Biochemist: The target is the transcription termination/antitermination protein NusG from Roseobacteraceae, with this sequence: MTTSISTDLQNTARCPDSWFAAQLRPNMNLIAERNLARQGFETFNPARLETRRNRGRLRTEARRLFPGYVFVRFNSAGPGWEAINSTRGVIRLVTGPAAVPQALPLAFMAELFRRCDGTGLLHPDPSLKQGDAVRISHGPFSGILSRIAEMDTQERVHLLIHIMGRKVRTAVPRSAVHKVTQAVPA

The starting design is a 70-residue minibinder: MTKEEFAKYIREDGGALLVELFLDYIKEERKKTGDYDKPLKEIAGMDEEEFLDKGYEIYLKKYPEEKENQ

The two are predicted to dock like this:
């Protein structure tokens, strides 16, 4: 229960940094991220593995979740963040009224970080396991409720789907399923 | 699913469904409008309740059968 004590100290002592979005110039992601890092800003640019069939073979490529953007951590109440807007490769921070940067929701950023590795690659929900009830979100079986029959070390899950009274085993990327808490018959 | 049940599920799930719903939402809004700023600006500045409310709206659009169950 040590986290409760740490939480109390955080709540009473500090105004924490938040995450903001910065729009990048086309094809300047690496330059912008490097320049922001040199200025001392922490950046985060999440990507997801996507598996596509190409000439009968599966190919997996990393694709950025937010093309043309990067997330940047800073305290908007402190000095120095305005330099982001003049950084090479950066068009501008995403702002609200009166050109004030607006923080992204904590729940949104926390989940992205929880699911990413150290290179910013979003992997499937780490809580997924054999027997979990899931809903399929992509592909020809989208919308179907099923249970995970087997976890694959190659970032896929194997599902048993009932089609015309038969159980059919199919493999989908982990990113194509979402865990559900509703009862799903085995 | 009611909004209250959705909120309970999101808290128990740790937000995974909510993030996937918003990723789909952002992708669809970019395709529809061509405006990369708009969906991020809409999400930026939301508090927890606003984020959850928007997520529920997106959820019902993606799974229209859940509207009939309310």
């Amino acid at each position: 229960m040590t986290t409760s004590i740490s939480t109390d100290l955080q709540n009473t002592a500090r105004c924490p940094d938040s995450w903001f979005a910065a729009q990048l110039r086309p094809n300047m992601n690496l330059i912008a991220e490097r320049n922001l890092a040199r200025q001392g800003f922490e950046t985060f640019n999440p990507a997801r593995l996507e598996t596509r069939r190409n000439r009968g073979r599966l190919r997996t490529e990393a694709r950025r979740l937010f093309p043309g953007y990067v997330f940047v951590r800073f305290n908007s109440a402190g000095p120095g963040w305005e330099a982001i807007n003049s950084t090479r490769g950066v068009i501008r921070l995403v702002t609200g009224p009166a050109a004030v940067p607006q923080a992204l929701p904590l729940a949104f950023m926390a989940e992205l970080f929880r699911r990413c590795d150290g290179t910013g690659l979003l992997h499937p929900d780490p809580s997924l396991k054999q027997g979990d009830a899931v809903r399929i979100s992509h592909g020809p079986f989208s919308g179907i409720l099923s249970r995970i029959a087997e976890m694959d070390t190659q970032e896929r899950v194997h599902l048993l789907i009932h089609i015309m009274g038969r159980k059919v085993r199919t493999a989908v990327p982990r990113s194509a399923v979402h865990k559900v808490t509703q009862a799903v018959p085995a | 699913m009611t909004k209250e049940e959705f909120a309970k599920y999101i808290r128990e799930d740790g937000g995974a469904l909510l993030v996937e719903l918003f990723l789909d939402y952002i992708k669809e809004e970019r395709k529809k409008t061509g405006d990369y700023d708009k969906p991020l600006k809409e999400i930026a500045g939301m508090d927890e309740e606003e984020f959850l409310d928007k997520g529920y709206e997106i959820y019902l659009k993606k799974y229209p059968e859940e509207k009939e169950n309310q």

Where does it sit?

Structural biologist: Its second and third helices cover a largely hydrophobic surface that includes the target's Leu65, Phe66, Tyr69, Pro105, Phe108 and Leu112. Nearby are the target's charged Arg48, Glu111 and Arg115, and strands carrying Arg135 and His178. All structures and outcomes here come from computer prediction, not from an assay. Each mutant is compared with the parent sequence, meaning the best design up to that point.

Biochemist: Is the A16S mutant worth pursuing for binding?

Structural biologist: Yes, it is predicted to bind far better. Ala16, in the binder's second helix, only grazes the target around Glu111 and Arg115. Serine hydrogen-bonds to Arg115, and its backbone bonds to Glu111. A small hydroxyl probably suits this charged patch better than a methyl group does. A16S enters the parent sequence.

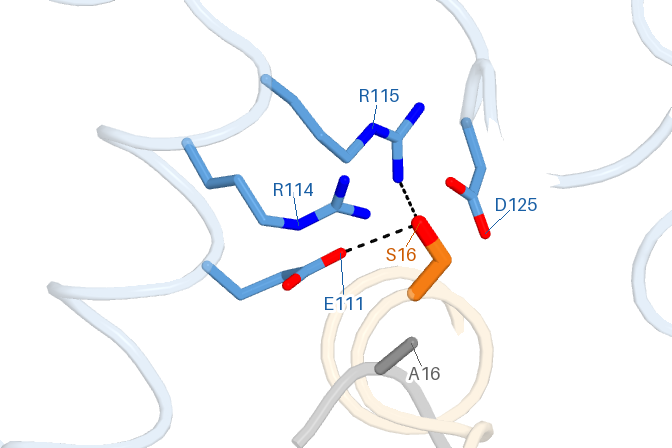
A16S beside the target's Glu111, Arg114, Arg115 and Asp125, with the old side chain gray, the new one orange and target residues blue. The close-ups each come from a single predicted structure, whose polar contacts are dashed; only those that persist from model to model count as bonds in the text.

Biochemist: Can you help me understand how V19I with L40I affects recognition of the target?

Structural biologist: Predicted recognition is essentially the same. In the second helix, Ile19 extends valine's contact with the target's Glu111 to Phe108 and Leu112. In the third, Ile40 meets the target's Tyr69 as leucine does. The binder shifts, bringing its Glu48 to the target's Leu106 and Ala107 while its Phe22 and Tyr36 lose contacts. Gains and losses may cancel, and neither mutation is kept.

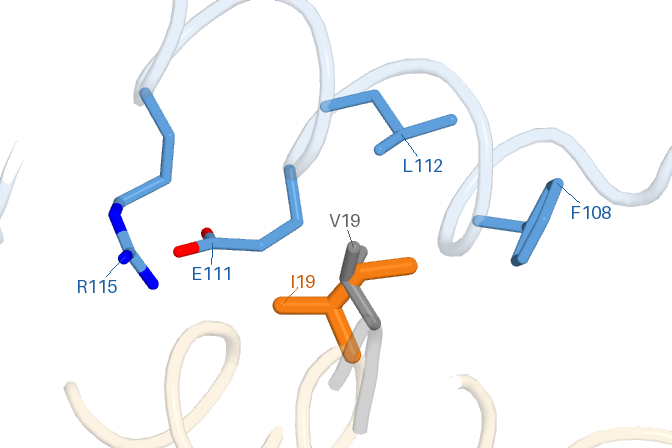
V19I with the target's Phe108, Glu111, Leu112 and Arg115.

Biochemist: What happens to binding with Y9F and G15L together?

Structural biologist: It likely goes up. In the first helix, Tyr9 rests against the target's His178, whereas Phe9, lacking the hydroxyl, also reaches Arg135 and Ser137. In the second, Gly15 hardly meets the target's Glu111, while Leu15 lies against both it and Ala107. Leucine adds nonpolar surface and generally favors a helix more than glycine does. Either mutation could be responsible, and both are carried forward.

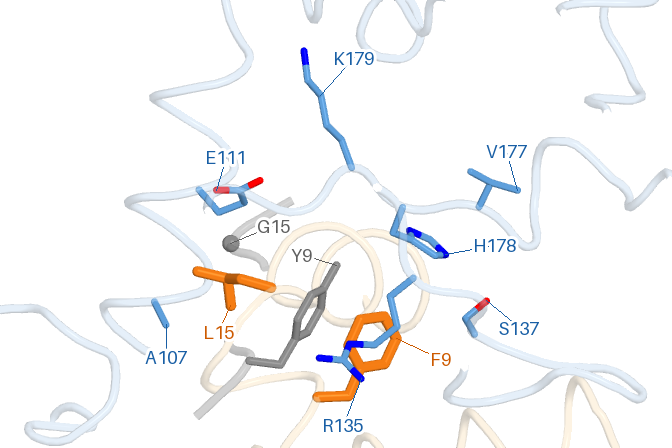
Y9F and G15L with the target's Ala107, Glu111, Arg135, Ser137 and His178.

Biochemist: If V19I were combined with E66F, would the binder lose grip?

Structural biologist: Yes, its grip is expected to loosen. Ile19 keeps the target's Phe108 and Glu111 but loses Leu112, which valine reaches in this parent. In the binder's last helix, Glu66 touches the target's His138 and hydrogen-bonds to the backbone of Gly139; Phe66 trades both for contact with Pro140. Losing that bond is a plausible cost, though the two mutations aren't separated. The parent sequence stands.

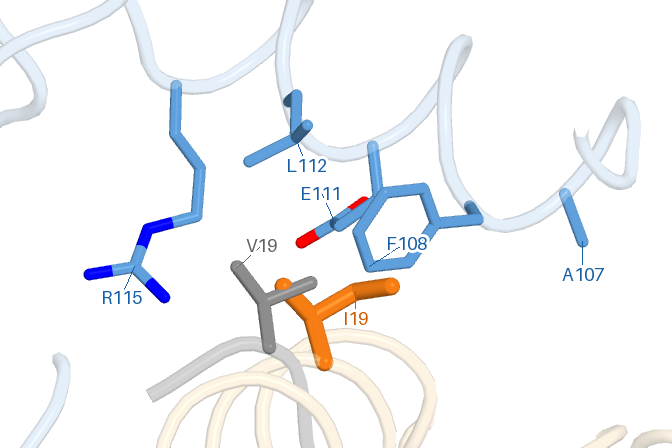
V19I among the target's Ala107, Phe108, Glu111, Leu112 and Arg115.

Biochemist: Does the D13T mutant bind more tightly than the parent sequence?

Structural biologist: No, predicted binding is essentially unchanged. Asp13, in the loop after the binder's first helix, forms a salt bridge with the target's Arg135 and touches Val180. Threonine gives up the charge pairing but nestles against Arg135, His178, Lys179 and Val180, which may compensate. Asp13 stays.

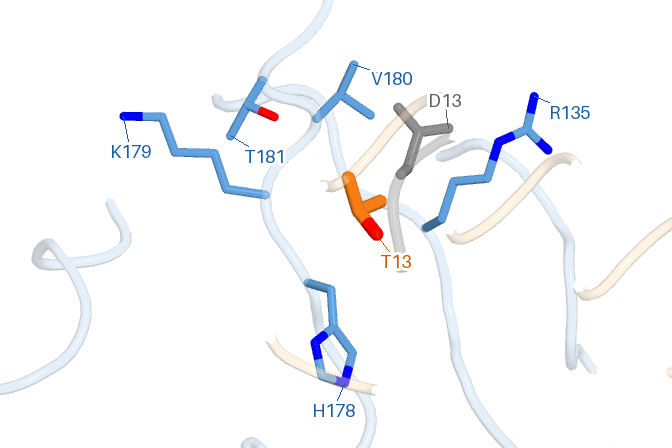
D13T with the target's Arg135, His178, Lys179, Val180 and Thr181.

Biochemist: Is D13L with I43Y worth pursuing?

Structural biologist: No, that mutant is predicted to bind far worse. Leu13 still touches the target's Arg135, but without the salt bridge or the Val180 contact. In the third helix, Ile43 fits against the target's Leu104, Pro105 and Phe108, while tyrosine retains only Pro105. The binder moves, and its Phe9 leaves the target's Ser137 and His178. Since threonine is tolerated at 13, the missing salt bridge alone seems an unlikely cause. Tyrosine may be too bulky, or leucine may disturb the loop. Both are dropped.

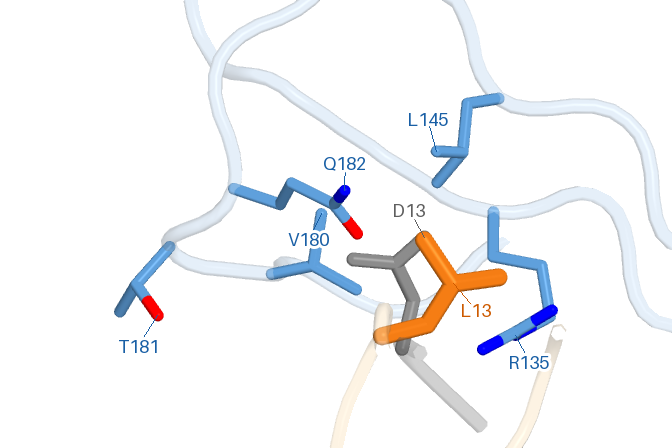
D13L near the target's Arg135, Leu145, Val180, Thr181 and Gln182.

Biochemist: How does Y59W affect recognition?

Structural biologist: It looks about the same in the prediction. Tyr59, in the binder's fourth helix, hydrogen-bonds to the backbone of the target's Ser137, and so does tryptophan. Both have an aromatic ring with a hydrogen-bond donor, which may make them interchangeable here. The binder's Phe9 loses touch with Ser137 at no evident cost. Tyr59 remains.

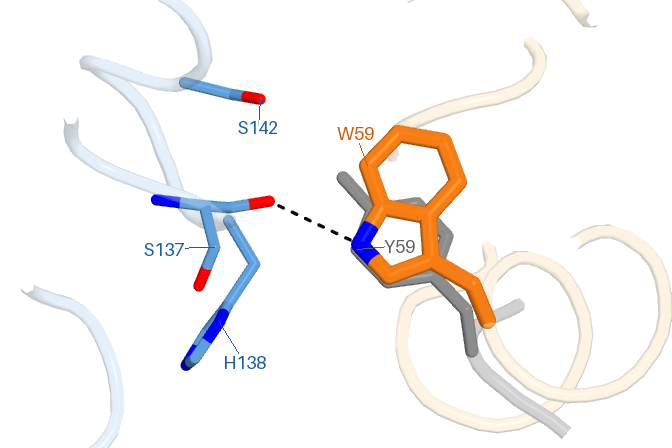
Y59W beside the target's Ser137, His138 and Ser142.

Biochemist: What happens to binding in the Y63F mutant?

Structural biologist: It likely stays put. Tyr63, in the loop before the binder's last helix, leans on the target's His138. With phenylalanine the binder repositions, and the ring meets the target's Arg135 and Gly143 instead, while the binder's Met1 and Phe9 lose contacts in that area. It looks like an even exchange, and the parent sequence is retained.

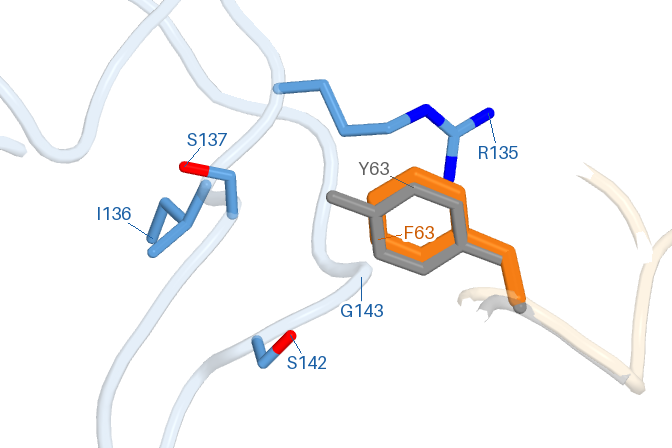
Y63F, with the old binder laid onto the new pose, near the target's Arg135, Ile136, Ser137, Ser142 and Gly143.

Biochemist: Would the L17F mutant lose grip on the target?

Structural biologist: No, its grip is predicted to tighten. Leu17, in the second helix, contacts the target's His178. Phenylalanine keeps that and extends to Ser137, which the binder's Phe9 relinquishes. A broad, flat ring probably covers this surface better than a branched chain. L17F joins the parent sequence.

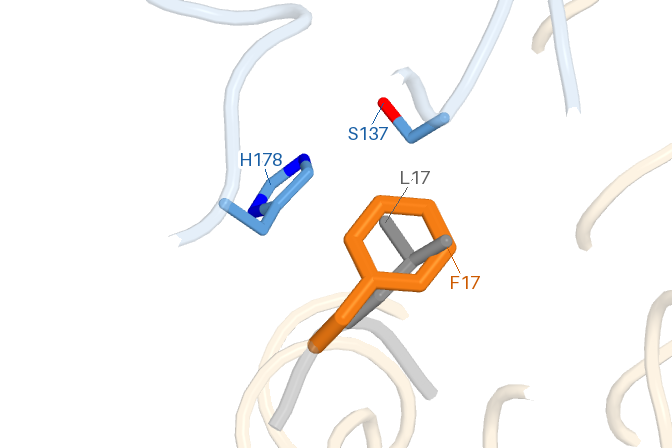
L17F against the target's Ser137 and His178.

Biochemist: Does L23F with Y36S bind more tightly than that new parent?

Structural biologist: No, modelled binding is weaker. In the second helix, Leu23 sits against the target's Leu65, Phe66 and Phe108; phenylalanine loses Phe108 but adds Arg48, Leu112 and Leu122. In the third, Tyr36 hydrogen-bonds to the backbone of the target's Leu65 and covers Phe66, Pro67 and Tyr69, whereas serine just brushes the last two. Removing that ring may outweigh anything Phe23 adds, but Phe23 could itself fit poorly. Neither is adopted.

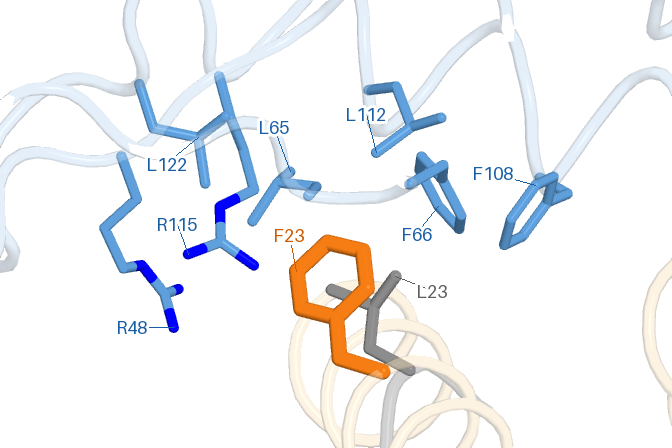
L23F among the target's Arg48, Leu65, Phe66, Phe108, Leu112, Arg115 and Leu122.

Biochemist: Is E20S worth pursuing for binding?

Structural biologist: No, it is expected to bind worse. Glu20, in the second helix, forms salt bridges with the target's Arg48 and Arg115. Serine manages a hydrogen bond to Arg115, but it is short and uncharged, so it presumably cannot satisfy the arginine pair. Added contacts from the binder's Ser16, Leu23 and Ile26 don't make up the difference. Glu20 is kept.

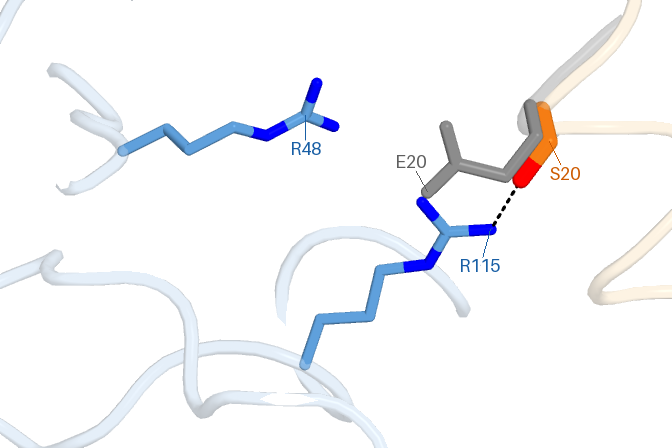
E20S facing the target's Arg48 and Arg115.

Biochemist: And how does E20L affect recognition?

Structural biologist: Predicted recognition suffers badly. Leucine forms neither salt bridge and scarcely reaches the target's Arg48, Arg115 and Ser175. The binder's Met1 also loses its hold on the target's Ser142 and Gly143. Taken with serine, this suggests an order of preference beside the arginines: negative charge, then a neutral polar group, then hydrocarbon. The parent is unchanged.

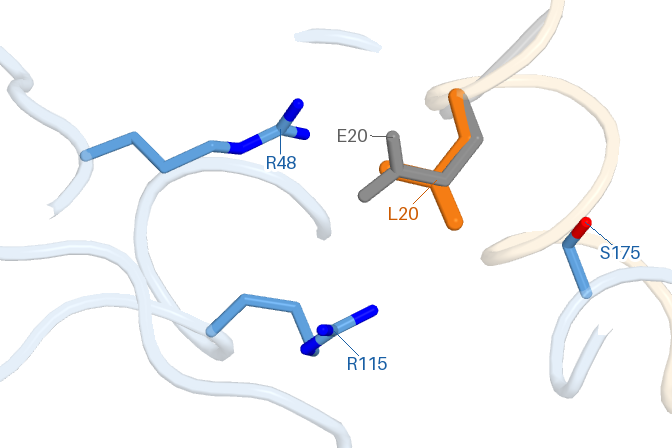
E20L near the target's Arg48, Arg115 and Ser175.

Biochemist: What happens to binding with S16F?

Structural biologist: It likely stays about level. Serine's hydrogen bond to the target's Arg115 goes, as does the salt bridge from the binder's Glu20 to that arginine. In return, the ring lies against the target's Glu111, Arg115 and Leu122. So position 16 can apparently engage this patch through either hydrogen bonding or packing, while alanine offers little of either. Ser16 stays.

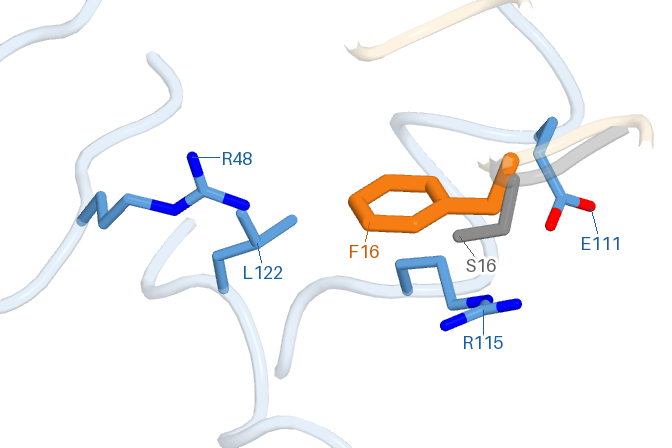
S16F with the target's Arg48, Glu111, Arg115 and Leu122.

Biochemist: If the F17A mutant were made, would it lose grip?

Structural biologist: Yes, the prediction is a looser grip. Alanine still touches the target's His178 but falls short of Ser137, and the binder's Met1 comes away from the target's Ser142 and Gly143. Leucine and alanine both miss Ser137 and both trail phenylalanine, which supports the idea that the ring's reach matters. Phe17 is retained.

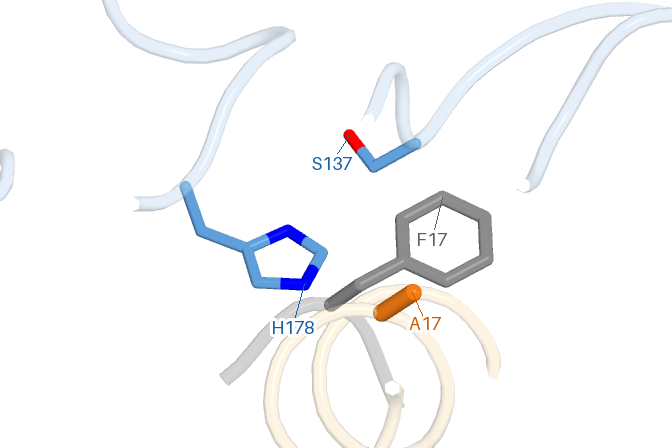
F17A beside the target's Ser137 and His178.

Biochemist: Does K41R bind more tightly than the parent sequence?

Structural biologist: No, computed binding is essentially unchanged. Lys41, in the third helix, lies along the target's Val94, and arginine touches Thr95 as well. Neither forms a salt bridge there, so one long, positive side chain seems to serve as well as the other. The mutation is not kept.

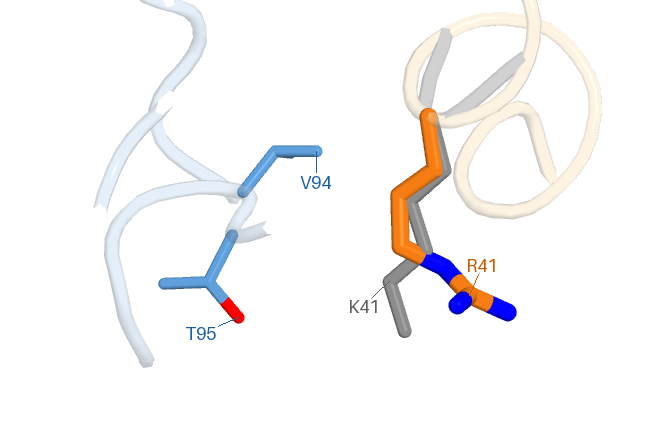
K41R with the target's Val94 and Thr95.

Biochemist: Which design comes out best overall?

Structural biologist: The one carrying Y9F, G15L, A16S and L17F, which has a confidently modelled interface and is predicted to bind far better than the start: MTKEEFAKFIREDGLSFLVELFLDYIKEERKKTGDYDKPLKEIAGMDEEEFLDKGYEIYLKKYPEEKENQ

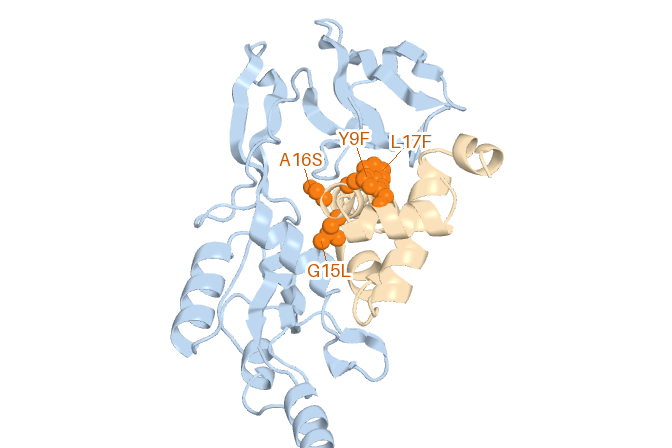
The whole final complex, with the target pale blue, the binder pale orange and side chains that differ from the start as orange spheres.

Biochemist: So what does this target want from a binder?

Structural biologist: The predictions favor a second helix that matches each patch it crosses. That means glutamate at 20 for the target's Arg48 and Arg115, serine or phenylalanine at 16 beside Arg115, and an aromatic ring at 17 across Ser137 and His178. Phe9 and Leu15 are favored as a pair.

The binder's Val19, Leu23, Tyr36, Leu40, Ile43 and Phe51 cover the hydrophobic surface around the target's Phe66, Tyr69, Pro105 and Phe108, although none is varied alone. Binder positions 13, 41, 59 and 63 tolerate modest substitutions without predicted gain.

The predictions argue against removing the charge at 20, especially for a hydrophobic residue, and against small side chains at 17. Tyrosine at 43, serine at 36 and phenylalanine at 66 also warrant caution, though each appears only alongside another mutation.